# A helical minibinder against an actinomycete acyl carrier protein

The target was an acyl carrier protein from Actinomycetes, one of the small, acidic proteins that shuttle growing acyl chains between enzymes.

Target sequence: MAEQSTRVTDDEVMKVILDHLVVRGVSAERIVRGATWKADLGIDSLDILTLTQELEDTFHVKIGEEDAIDLRTVGDAIDYIVRVSGGGARTEGEGAHNA

The binder began as a minibinder of 94 residues: SRARKERLERLKLSLKRFYVVMSDPETGPKETERLKNYMIKQYGGVVDSSLLQRLFSLKEKLSNAGEEEHEKYKKQMEEVWLKMRKQILEKINQ

The site on the target combined helical residues, including K38, S45 to L49, Q53, E56, D57, A68 and I69, with the loop residues D44 and K62 to E66. All structures and binding outcomes described here came from computation, with no experimental measurement behind them. Each round mutated the working design, meaning the best sequence up to that point.

## Round 1: positions 17, 18 and 21

The variant with R to F at position 17, F to L at position 18 and V to A at position 21 was predicted to bind far better than the start, which had no reliable placement on the target. On the binder's first helix, F17 now lay against target S45, I48 and L49, L18 also met L49, and A21 just grazed S45.

A phenyl ring plausibly suited this largely nonpolar patch better than a charged arginine, although the gain could not be assigned to any one mutation. This variant became the working design.

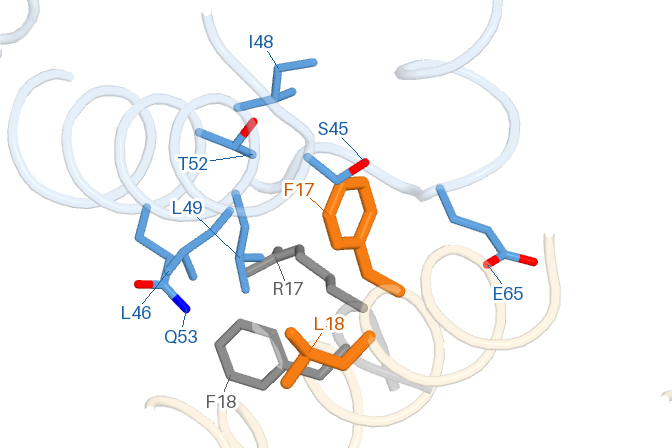
R to F at position 17 and F to L at position 18 near target S45, I48 and L49, with old side chains gray, new ones orange and target residues blue. Here and below, any dashes link polar atoms that lie close in one sampled model; the description keeps to bonds found in a majority of the models.

## Round 2: position 38

The binder with Y to L at position 38 was expected to bind far less avidly than the working design. On the binder's second helix, Y38 had covered target L46 and L49 and hydrogen-bonded to Q53. With leucine, no dependable complex emerged. Hydrophobicity alone was apparently insufficient without the ring's reach or its hydroxyl, and tyrosine stayed.

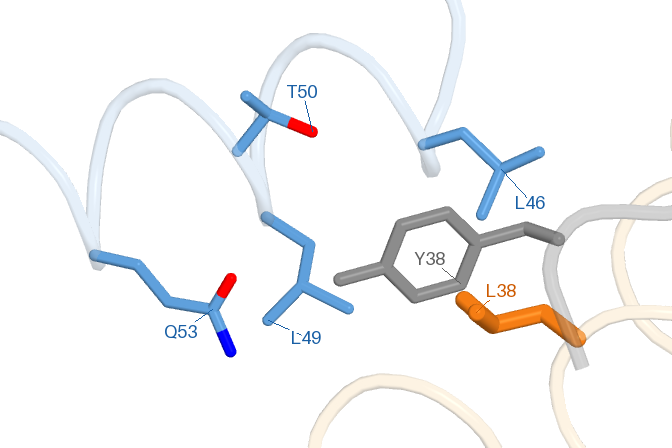
Y to L at position 38, beside target L46, L49, T50 and Q53.

## Round 3: position 59

For K to R at position 59, predicted binding was probably indistinguishable from that of the working design. Neither side chain, on the binder's third helix, made lasting contact with the target, so the swap presumably had little to act on. Lysine was retained.

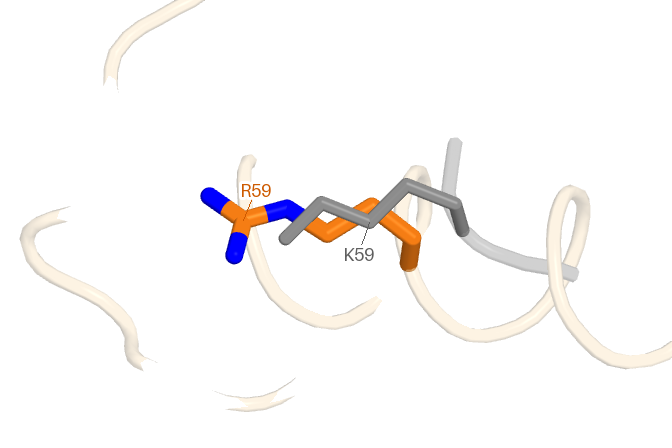
K to R at position 59, with no target residue near enough to draw.

## Round 4: position 16

The variant with K to R at position 16 was predicted to bind about as well as the working design. Binder K16, on the first helix, had rested against target E65, which arginine only brushed. Both kept a positive charge beside an acidic loop, perhaps explaining the tolerance. The mutation was not carried forward.

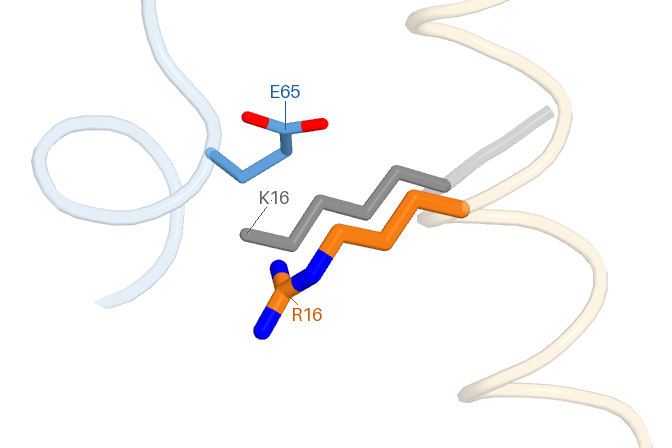
K to R at position 16, next to target E65.

## Round 5: positions 31 and 34

The binder with E to N at position 31 and R to E at position 34 was expected to bind far less avidly. On its second helix, E31 had formed a salt bridge with target K38, packed against D44 and hydrogen-bonded to both the backbone and side chain of S45. Binder R34 had paired with target D44 and D47 while leaning on L46.

The variant could not be placed reliably and was dropped. Removing the partner of a lysine while aiming an acid at the aspartates probably spoiled the charge match.

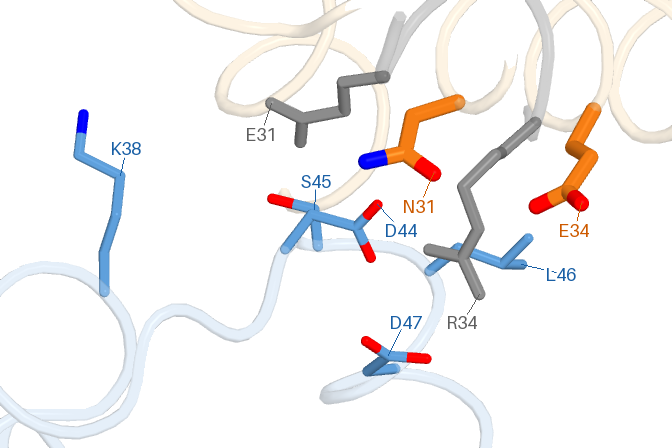
E to N at position 31 and R to E at position 34, near target K38, D44, S45 and D47.

## Round 6: positions 16, 34 and 38

With K to H at position 16, R to N at position 34 and Y to L at position 38, the prediction was for much looser binding. No convincing pose replaced the one in which binder K16 met target E65, R34 bridged to D44 and D47, and Y38 reached L46, L49 and Q53. Leucine at 38 had already been very costly alone, so this discarded variant said little about the other mutations.

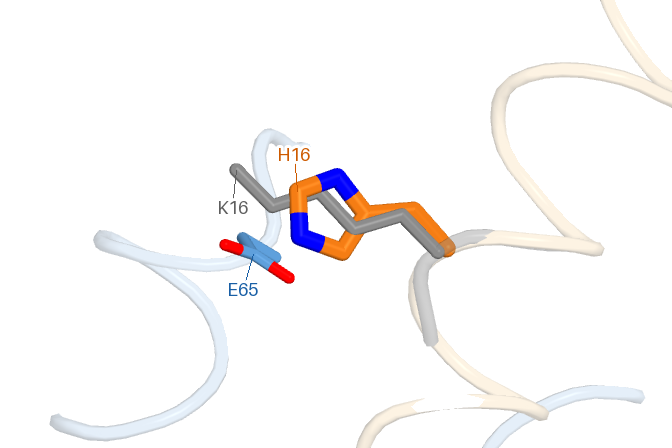
K to H at position 16 near target E65, with the variant overlaid on the earlier design's pose.

## Round 7: position 31

The variant with only E to N at position 31 was predicted to bind far worse. Binder N31 still touched target D44, but the salt bridge to K38 and the hydrogen bonds to S45 were gone. The shorter, neutral amide apparently could not stand in for the carboxylate, even though it removed a close approach of like charges at D44. Glutamate stayed.

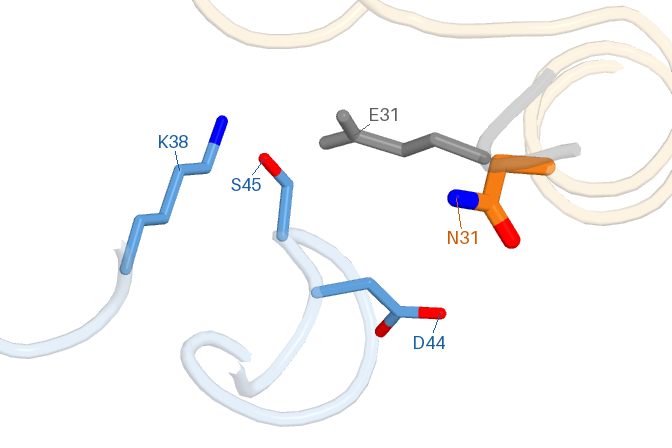
E to N at position 31, beside target K38, D44 and S45.

## Round 8: positions 31, 34 and 38

The binder with E to M at position 31, R to K at position 34 and Y to E at position 38 was expected to bind far less avidly. It had no trustworthy pose and was set aside. Methionine lacked the carboxylate that had engaged target K38 and S45, lysine kept the charge but not the forked group that had met D44 and D47, and glutamate would have brought charge toward L46 and L49. Any of these could have contributed.

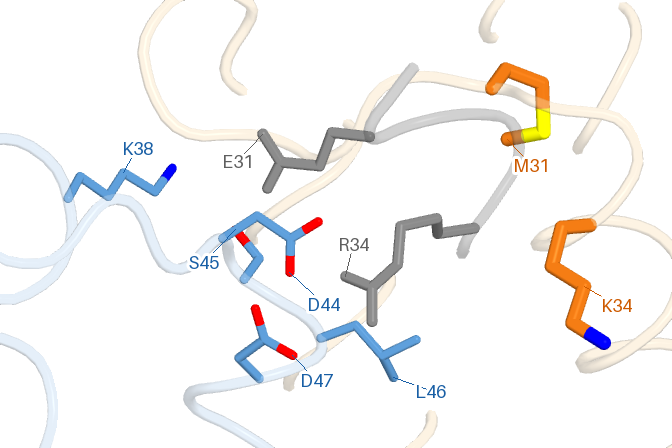
R to K at position 34 and E to M at position 31, overlaid on the earlier design's pose near target K38, D44, S45 and D47.

## Round 9: position 34

For R to N at position 34 alone, modelled binding was probably looser than that of the working design. Binder N34 only skimmed target D44 and L46, with no salt bridge to D44 or D47. Elsewhere, binder Y38 lost its hydrogen bond to target Q53, V20 gained contact with I69, and E31 no longer sat so near the charge of D44.

These shifts suggested a small resettling that failed to make up for the missing ion pairs. Arginine was kept.

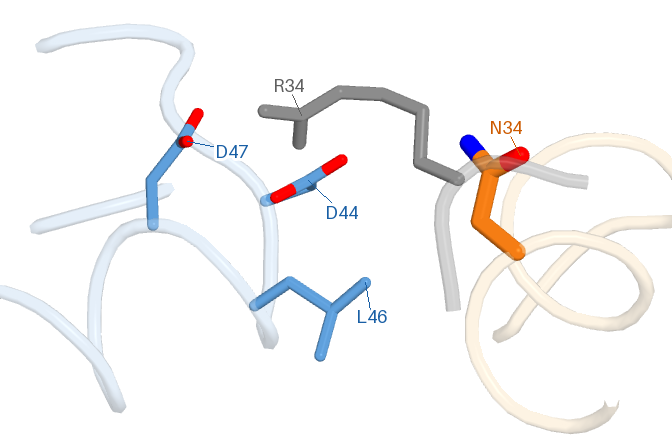
R to N at position 34, near target D44, L46 and D47.

## Round 10: positions 10 and 21

The variant with R to N at position 10 and A to L at position 21 was predicted to bind far worse. On the binder's first helix, R10 had formed a salt bridge with target D57, and A21 had lightly touched S45. The variant had no well-defined pose and was dropped. The lost charge, crowding by leucine near S45, or both may have been responsible.

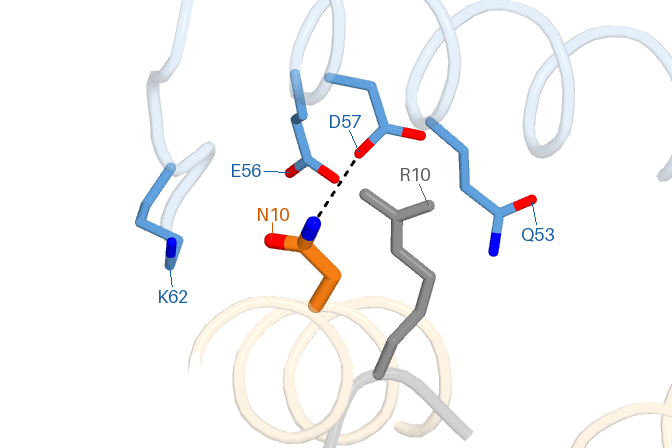
R to N at position 10, near target Q53, E56, D57 and K62.

## Round 11: position 31

The binder with E to K at position 31 was expected to bind far less avidly. No reliable complex was found, and glutamate again stayed. Lysine would have faced target K38 with a like charge and could not have accepted hydrogen bonds from S45. Target D44 was nearby, but K38 and S45 seemed to set the preference at this position.

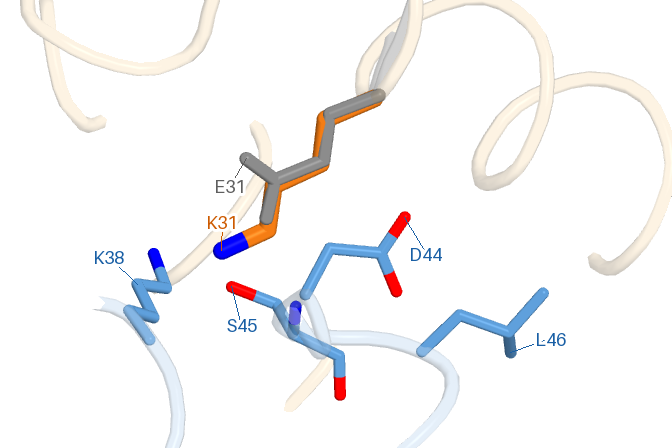
E to K at position 31, overlaid on the earlier design's pose beside target K38, D44, S45 and L46.

## Round 12: positions 17, 31 and 38

With F to V at position 17, E to L at position 31 and Y to I at position 38, computed binding was much looser. The variant lacked a credible placement and was not kept. Shorter, branched side chains had replaced the binder's rings over target L46, I48 and L49, and leucine offered no polar group to K38 or S45. The separate costs could not be untangled.

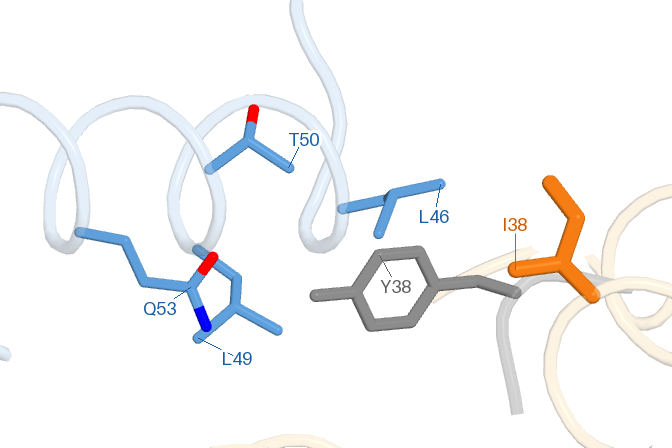
Y to I at position 38, overlaid on the earlier design's pose near target L46, L49, T50 and Q53.

## Round 13: positions 18 and 21

The variant with L to I at position 18 and A to N at position 21 was predicted to bind better. Binder I18 met target L49, as leucine had. Where alanine had grazed target S45, N21 packed against it and hydrogen-bonded to K38, and the close like-charge approach between binder E31 and target D44 disappeared.

The added hydrogen bond was an appealing explanation, but neither mutation was tested alone. Both entered the working design.

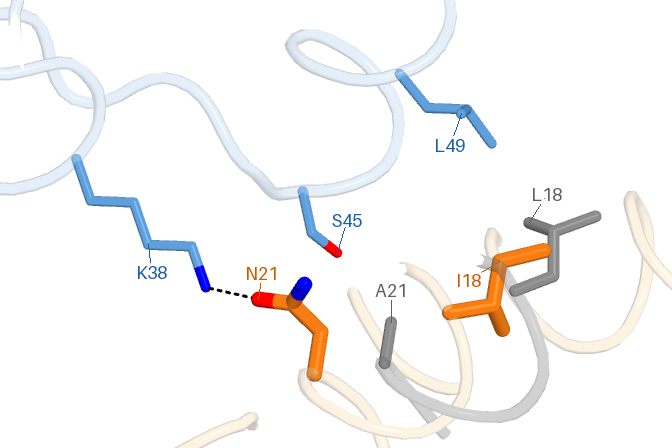
A to N at position 21 and L to I at position 18, near target K38, S45 and L49.

## Round 14: position 13

The binder with L to R at position 13 was expected to bind far more avidly than the updated working design. On its first helix, L13 had rested on target G64 and E65, whereas R13 formed a salt bridge with E56 and lay against K62. Binder K16 shifted from target E65 to E66, F17 gained contact with A68, and S14 lost its packing against L49.

A long, positive side chain probably suited these acidic surroundings better than leucine, and the neighbouring adjustments may have helped. The mutation was carried forward.

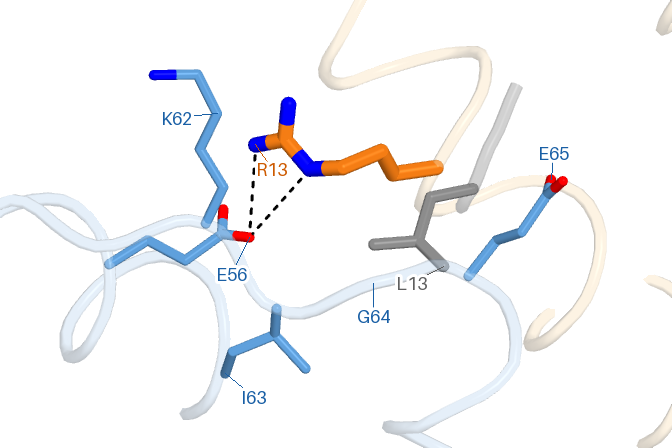
L to R at position 13, near target E56, K62, G64 and E65.

## Round 15: positions 14, 21 and 85

For S to F at position 14, N to A at position 21 and R to K at position 85, the prediction was a much looser complex. On the binder's first helix, F14 packed against target L49 and Q53 but gave up serine's hydrogen bond to Q53, and A21 lost the bond to K38. On its fourth helix, K85 made no lasting contact where R85 had paired with target E65. Binder K16 also lost its salt bridge to target E66 and its packing against E66 and I69.

The added nonpolar contact apparently did not repay these combined losses, and the working design stood.

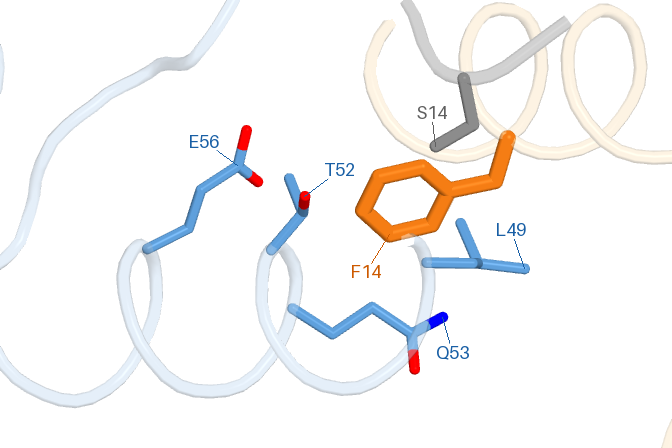
S to F at position 14, beside target L49, T52, Q53 and E56.

## Round 16: positions 13, 34 and 38

The variant with R to F at position 13, R to V at position 34 and Y to M at position 38 was predicted to bind far worse. It could not be positioned with confidence and was discarded. Nonpolar residues had replaced the binder's partners for target E56, D44 and D47, along with the tyrosine that bonded to Q53. The result fitted the earlier single mutations at these positions without showing which change mattered most.

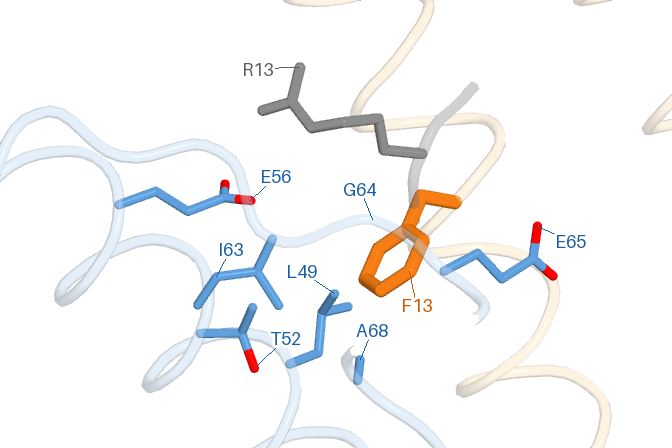
R to F at position 13, near target E56, I63, G64 and E65.

## What this target wants from a binder

The best design overall came from round 14 and was predicted to bind far better than the start. It differed from the start by L to R at position 13, R to F at position 17, F to I at position 18 and V to N at position 21.

Final sequence: SRARKERLERLKRSLKFIYVNMSDPETGPKETERLKNYMIKQYGGVVDSSLLQRLFSLKEKLSNAGEEEHEKYKKQMEEVWLKMRKQILEKINQ

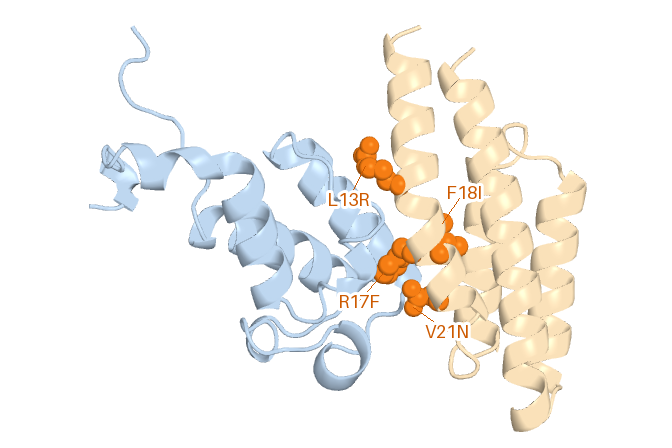
The whole final complex, with the target pale blue, the binder pale orange and side chains that differ from the start as orange spheres.

The predictions favored a nonpolar centre, with binder F17, I18, V20, L35 and Y38 together covering target L46, I48, L49, A68 and I69. The best designs had an aromatic ring at 17, leucine or isoleucine at 18 and tyrosine at 38, although only position 38 was tested alone.

Around that centre, they favored charges matched to their local partners. Single mutations supported binder R13 facing target E56, E31 facing K38 and S45, and R34 facing D44 and D47. Less direct evidence supported binder R10 against target E56 and D57, R85 against E65, and the small hydrogen-bonding residues S14 and N21 against Q53 and K38, respectively. Lysine and arginine did about equally well at binder position 16 and, away from the interface, at 59.

The predictions argued against exchanging the binder's Y38 for an aliphatic residue, removing the positive charge at 13 or 34, and neutralizing or reversing the charge at 31. Even on this acidic target, the spot beside K38 and S45 favored a glutamate from the binder.